Replacements in a minibinder against an Arthrobacter Lrp-family regulator

The target was an Lrp-family DNA-binding transcriptional regulator from Arthrobacter, possibly represented here by only part of the protein.

Target sequence: MRHLQQDGRASFSELAKALDTNRATVAAHVNALLESGEIRIVAAVHPRVLGLNCLAHVAVQLTGDPVPVLEAMEAMESPVFISQTTGPYHLAAELRMPTLASMYEQTELIRALPQVASVNVTVYERVIRSFFLGAEPKLMDLELDEYDLRLMNLLQRDGRASFAEMAAAVGLSLSACRTRVLKLINANVMQIGAIRRRADTSQAMAFGFGLSTSGIEEAVRYLEGVPGAEFIVKCFGHYNLIATVGVASLGEFNRIAGGLRQLGSVATVDTWLHADIVRERYEKPLDTLVGAIAASQLA

Starting minibinder: GSDSDMSEEERERERRRANLERLKAMLEIIIEALREENRKDRGAGYEERERWIRGLEDWLDIVEELLEMLD

Computed backbone of the complex, before any changes:
């Protein structure tokens, strides 16, 4: 699996050769990953299209048993990502909220939990890289009708459904369905990507990096050259840049961390291991989307 | 607008191209894995894998058109 991530252009035959095996063995391994859900194709509505205009990294320091805090956070709608981490903070989450005010209210609810010692909130300014097709949506001329909304819902439920199946489900011709799907993806209303479930140490370790840098472009360029860099965001708070990097070894982690520290513009590099990813869910029920999308278009 | 705005737009386009190329490669590998399994096993699962191939080929077509639009 690591080779699929790192090559980006690997053919099936090239993968078989790199793994020193035959095509049938590679095919069996890929099929096993699909069947186990360790690889899945995901289509998700862009959070800005949903009116979720405040995104934040939230680090939580605990005083004891994490289970009550994890249960409370899993009952919330706003966390799309939750992990248990190493370091001075014990939980990390990505929260998505409509406004800064609602982000404040949500994070204060977390802070009020008895087992929480502190909360550190780092608000995103701009996502530079994501495992989705990550661009900002083109909202100025965005007009979505009932068919578009129904297709968006179907795509979130099954990103591998054929366009013939989707067309039949919503009552469109195949060509009309394809045209609408292309519109949604091209405008960045929908994002499609391949998500790998990172079971504990089965494939690769995921490390968070928090940077304080006077040269964001230098640090971003360095991280963009790192094969496992899956997430890079400019932000406000304790850090002005956060990244998530998948690595195959602690040696690789040390080389990346050391390289960042050697950049003249980088003042600090904090790191954390995502030791247990509890939630990684980007799909949003369409029932709550209709009002939010309509309001966004009228604004 | 400044030179940094133009440079940022160019960097964003290159990121978008790179992401589409990675997705294309992944789709191609998955499709071939499903086809290889269907060549050797016409029993249970054959029709399910054929359905998934058709859906993934539709996505591959979209990705290829998006790449053309960036040129």
């Amino acid at each position: 699996m690591r080779h699929l991530q790192q090559d980006g252009r690997a053919s099936f035959s090239e993968l078989a050769k790199a793994l020193d095996t035959n095509r049938a063995t590679v095919a069996a391994h890929v099929n096993a990953l699909l069947e186990s859900g360790e690889i899945r194709i995901v289509a998700a509505v862009h959070p800005r299209v949903l009116g979720l205009n405040c995104l934040a990294h939230v680090a939580v320091q605990l005083t004891g048993d994490p289970v009550p805090v994890l249960e409370a956070m899993e009952a919330m709608e706003s966390p799309v990502f939750i992990s248990q981490t190493t370091g001075p903070y014990h939980l990390a989450a990505e929260l998505r909220m409509p406004t800064l005010a609602s982000m404040y209210e949500q994070t204060e609810l977390i802070r009020a939990l008895p087992q929480v010692a502190s909360v550190n909130v780092t608000v995103y300014e701009r996502v530079i890289r994501s495992f989705f097709l990550g661009a900002e949506p083109k909202l100025m001329d965005l007009e979505l009708d009932e068919y578009d909304l129904r297709l968006m819902n179907l795509l979130q439920r099954d990103g591998r459904a054929s366009f013939a199946e989707m067309a039949a489900a919503v009552g469109l011709s195949l060509s009309a369905c394809r045209t609408r799907v292309l519109k949604l993806i091209n405008a960045n209303v929908m994002q499609i990507g391949a998500i790998r479930r990172r079971a504990d140490t089965s494939q690769a370790m995921a490390f968070g990096f928090g940077l304080s840098t006077s040269g964001i472009e230098e640090a971003v360029r360095y991280l963009e050259g790192v094969p496992g860099a899956e997430f890079i965001v400019k932000c406000f708070g304790h850090y002005n840049l956060i990244a998530t990097v998948g690595v195959a070894s602690l040696g690789e982690f040390n080389r990346i961390a050391g390289g960042l520290r050697q950049l003249g513009s980088v003042a600090t590099v904090d790191t954390w291991l995502h030791a247990d990813i509890v939630r990684e869910r980007y799909e949003k029920p369409l029932d709550t989307l209709v009002g939010a999308i309509a309001a966004s278009q009228l604004a | 607008g400044s030179d940094s705005d133009m440079s940022e737009e160019e960097r964003e386009r290159e990121r978008r191209r790179a992401n589409l190329e990675r997705l294309k490669a992944m789709l191609e590998i998955i499709i071939e894995a499903l086809r290889e399994e269907n060549r050797k096993d016409r029993g249970a699962g054959y029709e399910e894998r054929e359905r998934w191939i058709r859906g993934l080929e539709d996505w591959l077509d979209i990705v290829e058109e998006l790449l053309e639009m960036l040129d």

All structures and binding effects below were computed, and however reasonable they look, none was measured.

Trial 1 changed the binder's Leu27 to Met, Glu36 to Ser and Arg54 to Tyr. The result was a poorer predicted binder than the starting design, which remained the baseline. Glu36, in the first helix, had rested against the target's Ala27, whereas the shorter serine made no lasting contact. Position 27 traded a marginal contact with target Ile41 for one with Ile192, and position 54, in the second helix, lost its faint touch on target Ser162. Binder Arg22, Ala25 and Ile29 also lost contacts near the target's N-terminus. The loss could not be assigned to any single replacement.

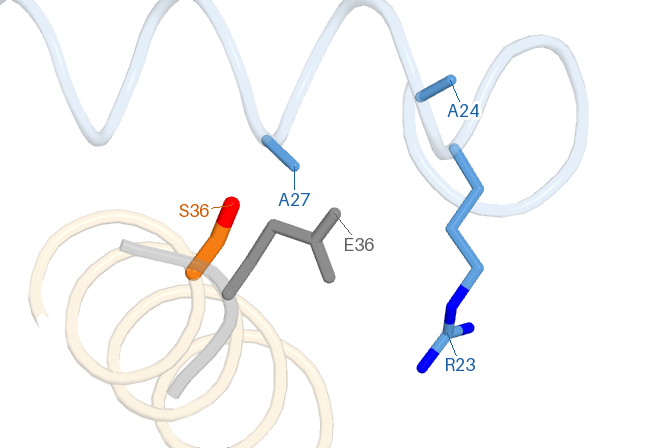
Binder Glu36 to Ser near target Arg23, Ala24 and Ala27, with the old side chain in gray, the new one in orange and target residues in blue. Each close-up shows one of several predicted models, with close polar atoms joined by dashes; the discussion ignores those that don't recur across predictions.

Trial 2 changed the binder's Asp5 to Asn, Met26 to Ala and Lys40 to Arg. Together they gave a predicted gain, and all three entered the baseline. Position 5, in a loop, stayed out of regular contact, and position 40 only grazed target Ala24 with either side chain. The clearest difference was in the first helix, where Met26 had reached target Met1 and Ala194, while the alanine sat against Phe12. Binder Ile29 left target Leu4 and picked up Ala16 and Leu19, and binder Leu56 met target Ile41. A smaller residue at 26 may have let these surfaces settle together differently, but it was never tested alone.

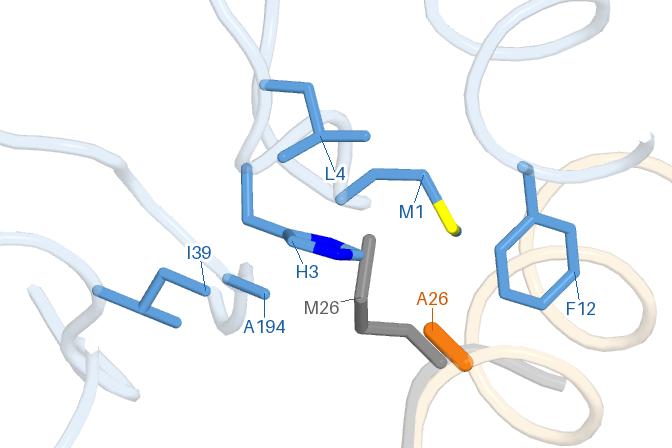
Binder Met26 to Ala, with target Met1, Leu4, Phe12 and Ala194 among the residues shown.

Trial 3 changed Leu56 to Tyr in the binder's second helix. This made a better predicted binder and became the new baseline. Leucine had contacted target Ile41, and tyrosine kept that contact while extending to Arg160. An aromatic ring can lie against both a hydrophobic side chain and the flat end of an arginine, and the hydroxyl tolerates polar surroundings, which may explain the fit. Elsewhere, binder Asn19 gained a hydrogen bond to the backbone of target Phe132, and binder Ile30 reached target Ile41. The gain came despite the loss of salt bridges from binder Glu8 and Arg11 to target Arg126 and Glu217.

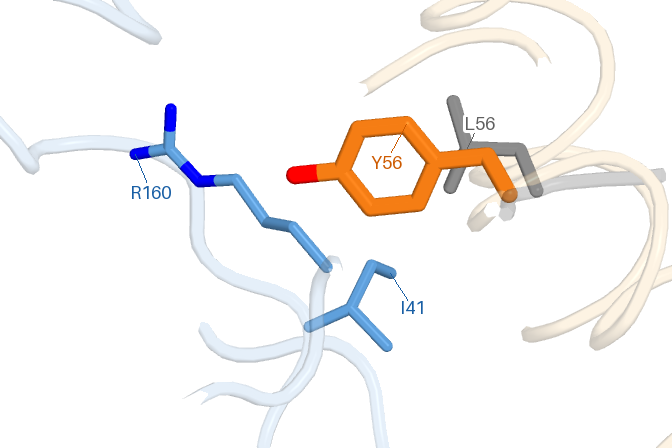
Binder Leu56 to Tyr beside target Ile41 and Arg160.

Trial 4 changed Leu34 to Arg in the binder's first helix. It caused a large predicted loss and was discarded. The leucine had lain against the target's own Leu34. Arginine retained that contact and added a hydrogen bond to target Asn31 and a salt bridge to Glu35, but it also brought a positive charge close to target Arg160. Further along the helix, binder Asn19 and Leu20 lost their contacts with the target loop containing Phe132 and Leu133. Charge repulsion and the disturbance at that loop probably outweighed the new polar interactions.

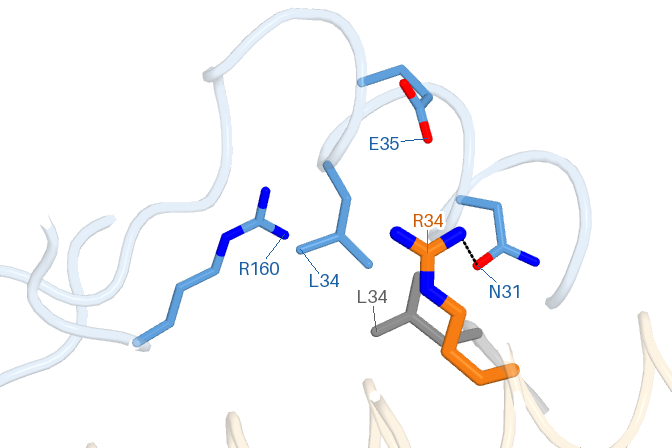
Binder Leu34 to Arg among target Asn31, Leu34, Glu35 and Arg160.

In trial 5, the binder's Arg16 was changed to Phe. Predicted binding was about the same, so the baseline kept arginine. From the first helix, Arg16 had brushed target Leu133, Ile185, Asn186 and Asn188, while phenylalanine made firmer contact with Leu133 alone. Trading loose contacts over a partly polar surface for a hydrophobic one apparently brought no net benefit.

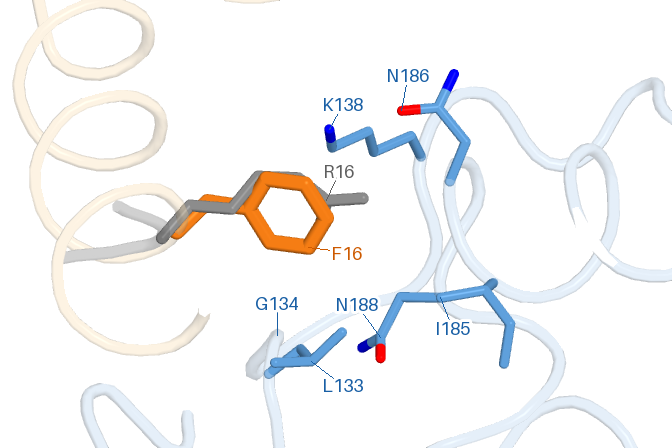
Binder Arg16 to Phe, with target Leu133, Ile185, Asn186 and Asn188 nearby.

Trial 6 changed the binder's Glu12 to Leu, Tyr56 to His and Glu65 to Gln. The combination was a far poorer predicted binder and was dropped. It could not be placed reliably on the target, so there were no new contacts to interpret. In the baseline, Glu12 had made no consistent contact, Tyr56 had spanned target Ile41 and Arg160, and Glu65 had formed a salt bridge with target Arg178 while touching Leu182. Histidine offers less hydrophobic surface than tyrosine, and neutral glutamine cannot form a salt bridge. Either could have contributed, but the trial did not separate them from each other or from the new leucine.

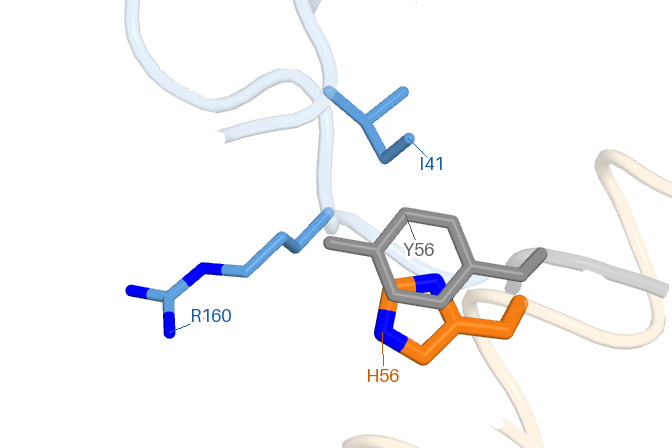
Binder Tyr56 to His, shown with target Ile41 and Arg160.

Trial 7 changed the binder's Ala25 to Leu, in the first helix. It produced no clear predicted gain or loss and was not kept. Alanine had only skimmed target Phe12, whereas leucine lay against both Phe12 and Ser13, and binder Ile29 regained contact with Phe12. There was evidently room for a larger side chain, but the contacts did not explain why filling it made so little difference.

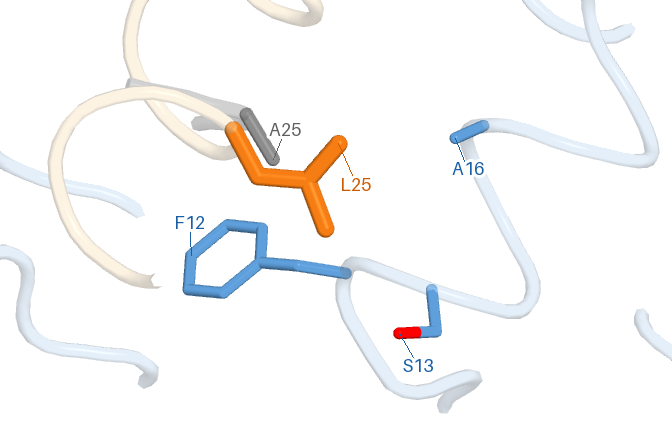
Binder Ala25 to Leu next to target Phe12, Ser13 and Ala16.

Trial 8 changed Trp52 to Ile in the binder's second helix. Predicted binding was essentially unchanged, and tryptophan stayed. Both side chains rested against target Arg160, suggesting that this contact needed some nonpolar surface but no aromatic ring. With isoleucine, binder Arg51 came close to the like charge of target Arg160, and the contact between the Leu34 residues of the two chains disappeared, with no evident overall cost.

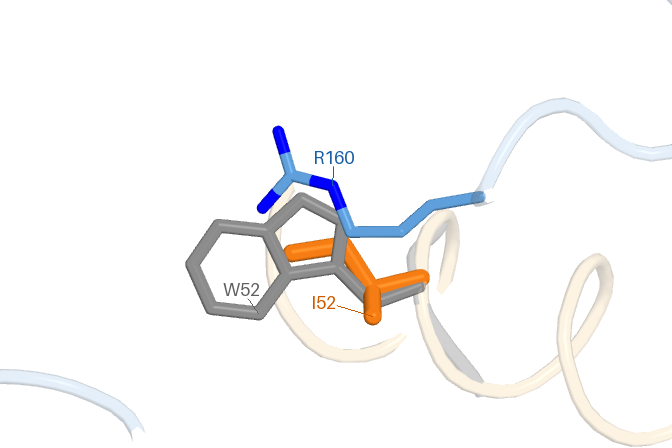
Binder Trp52 to Ile against target Arg160.

In trial 9, the binder's Ile62 was changed to Leu. The variant was neither a better nor a poorer predicted binder, and the baseline stood. This second-helix position had contacted target Phe163, Arg178 and Leu182. Leucine kept Phe163 and Leu182 and exchanged Arg178 for Val181, while other contacts came and went around the interface. The largely hydrophobic patch seemed to accept either branching pattern in a side chain of this size.

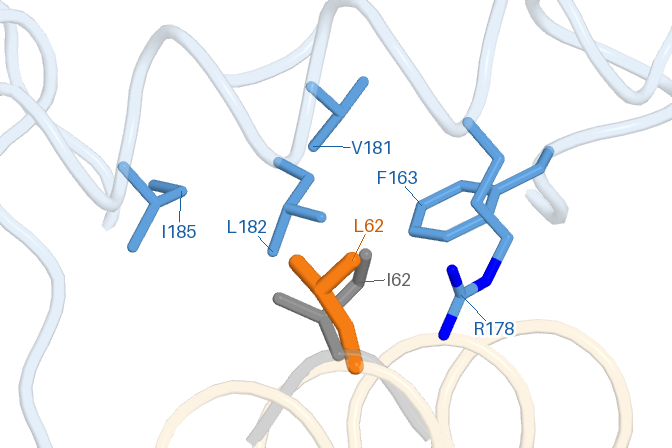
Binder Ile62 to Leu among target Phe163, Arg178, Val181 and Leu182.

Trial 10 changed the binder's Leu20 to Phe, Ala33 to Met and Tyr56 to Trp. A large predicted loss followed, and none was retained. The binder shifted on the target, and position 20 moved from target Leu133 to Ile185. Met33 kept the contacts with target Ala27 and Val30 and added Phe12, but the backbone hydrogen bond to Asn31 was gone. Trp56 reached the same target residues as tyrosine, Ile41 and Arg160. Binder Asn19 also came away from target Phe132 and Leu133. All three replacements added bulk, so crowding may have displaced the binder, although no one of them could be blamed.

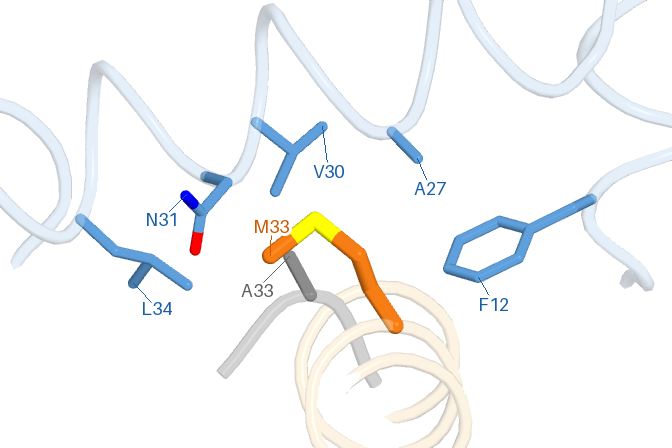
Binder Ala33 to Met, with target Phe12, Ala27, Val30 and Asn31 around it.

Trial 11 changed Ile29 to Leu in the binder's first helix. Predicted binding stayed level, and isoleucine was retained. Both residues contacted target Leu15, Ala16 and Val30, with leucine reaching Phe12 in place of Leu19. Binder Glu36 also gained a salt bridge to target Arg23. As at position 62, the two isomers appeared to cover a hydrophobic patch about equally well.

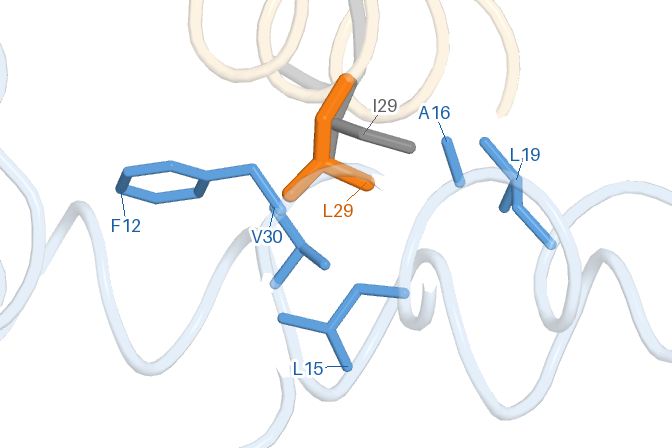
Binder Ile29 to Leu among target Phe12, Leu15, Ala16, Leu19 and Val30.

Trial 12 changed Trp59 to Leu in the binder's second helix. This was a predicted gain, and leucine joined the baseline. Tryptophan had contacted target Leu155, Val181, Ile185 and Ile192 and had hydrogen-bonded to the backbone of Gly159. Leucine kept only Ile192, and the contact between the two Leu34 residues was also lost. Meanwhile, binder Arg22 and Ile29 gained contact with target Phe12, and binder Asp58 with target Ser162. The contacts at position 59 did not explain the gain on their own. One possibility was that removing the bulky ring let the rest of the binder sit more comfortably.

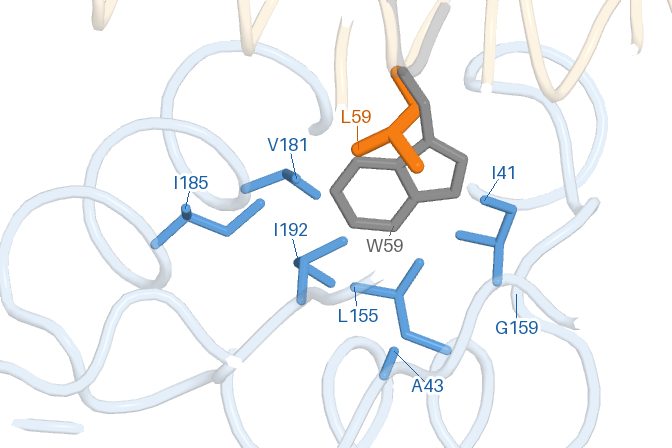
Binder Trp59 to Leu, with target Leu155, Gly159, Val181, Ile185 and Ile192 among the residues shown.

Trial 13 changed the neighbouring binder residue, Asp58 to Phe. The variant was a poorer predicted binder and was set aside. Aspartate had lain against target Ser162 and Phe163 and made a hydrogen bond to the Phe163 backbone. Phenylalanine contacted Phe163 and Arg178 but could not supply that bond. Binder Leu59 and Ile62 gained hydrophobic contacts with target Phe163 and Val181 respectively, yet these apparently did not make up for leaving a backbone group without its polar partner.

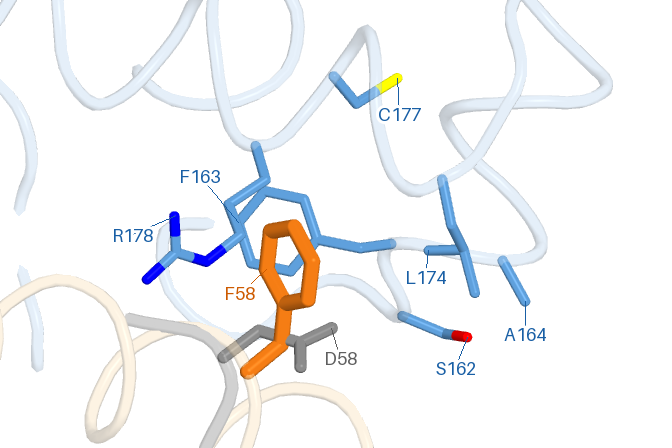
Binder Asp58 to Phe near target Ser162, Phe163 and Arg178.

In trial 14, Glu65 was changed to Asp, toward the end of the binder's second helix. It made little difference to predicted binding, and glutamate stayed. The shorter acid preserved the salt bridge to target Arg178 but no longer reached Leu182. That nonpolar contact therefore seemed dispensable as long as the charge pair remained.

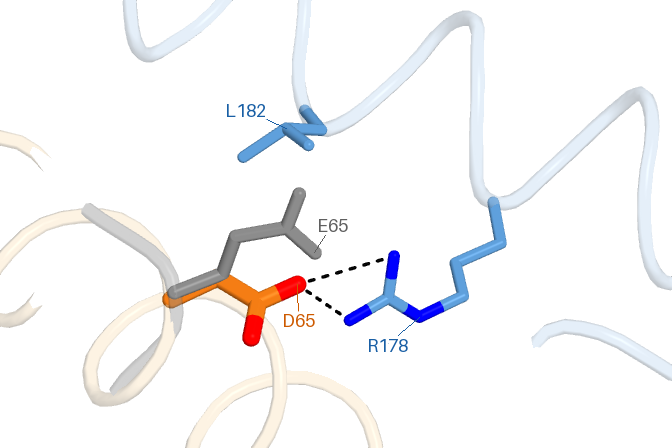
Binder Glu65 to Asp beside target Arg178 and Leu182.

Trial 15 changed the binder's Arg22 to Asn, Ile29 to His and Leu59 to Phe. The set gave a predicted loss, leaving the baseline as it was. Asn22 avoided arginine's proximity to the like charge of target Arg129 but also lost target Phe12. His29 kept Phe12 and left Leu15, Ala16 and Val30 for Leu4 and Ala10, hydrogen-bonding to the backbone of the latter. Phe59 added target Leu155 and Gly159 to the Ile192 contact. Binder Asn19 and Leu20 again came away from the target loop at Phe132 and Leu133. Poorer hydrophobic coverage at 29 and renewed bulk at 59 were both plausible causes, but neither was isolated.

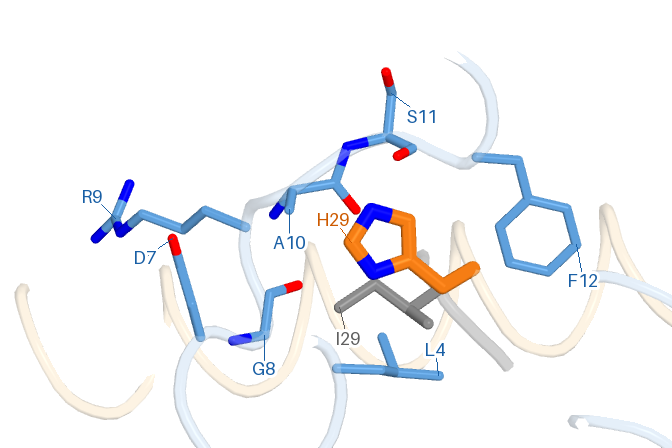
Binder Ile29 to His, with target Leu4, Ala10 and Phe12 among the residues shown.

The best design overall came from trial 12 and carried Asp5 to Asn, Met26 to Ala, Lys40 to Arg, Leu56 to Tyr and Trp59 to Leu. It was a far better predicted binder than the starting design, and its interface was modelled with confidence.

Final minibinder: GSDSNMSEEERERERRRANLERLKAALEIIIEALREENRRDRGAGYEERERWIRGYEDLLDIVEELLEMLD

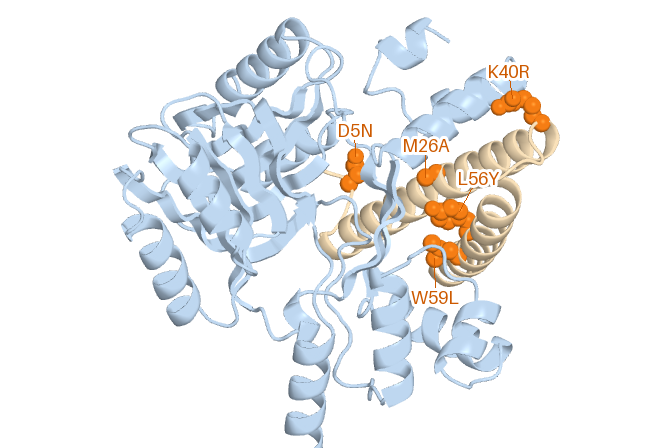
The whole final complex, with the target in pale blue, the binder in pale orange and the side chains that differ from the start as orange spheres.

For this target, the predictions favored moderately sized hydrophobic side chains along both binder helices. In the first helix, Ile or Leu at 29 covered the target's Phe12, Leu15, Ala16 and Val30, while binder Leu23, Leu27 and Ile30 gathered around target Ile41. Alanines at 26 and 33 accompanied this arrangement, though neither was varied alone. Binder Asn19 and Leu20 held the target loop at Phe132 and Leu133, and contact there was lost in several of the poorer predicted binders. In the second helix, the predictions preferred Tyr to Leu at 56, against target Ile41 and Arg160, and Leu to Trp at 59, against target Ile192. Either Ile or Leu served at 62, against target Phe163 and Leu182.

Among polar residues, the predictions favored keeping binder Asp58 for its hydrogen bond to the backbone of target Phe163, and either acid served at 65 opposite target Arg178. They argued against arginine at binder position 34, near target Arg160, against phenylalanine at 58, and against enlarging positions 20, 33 and 56 together. Extra hydrophobic surface at 16 or 25 brought no predicted gain, and overall fit appeared to matter more than how much of the target any one side chain touched.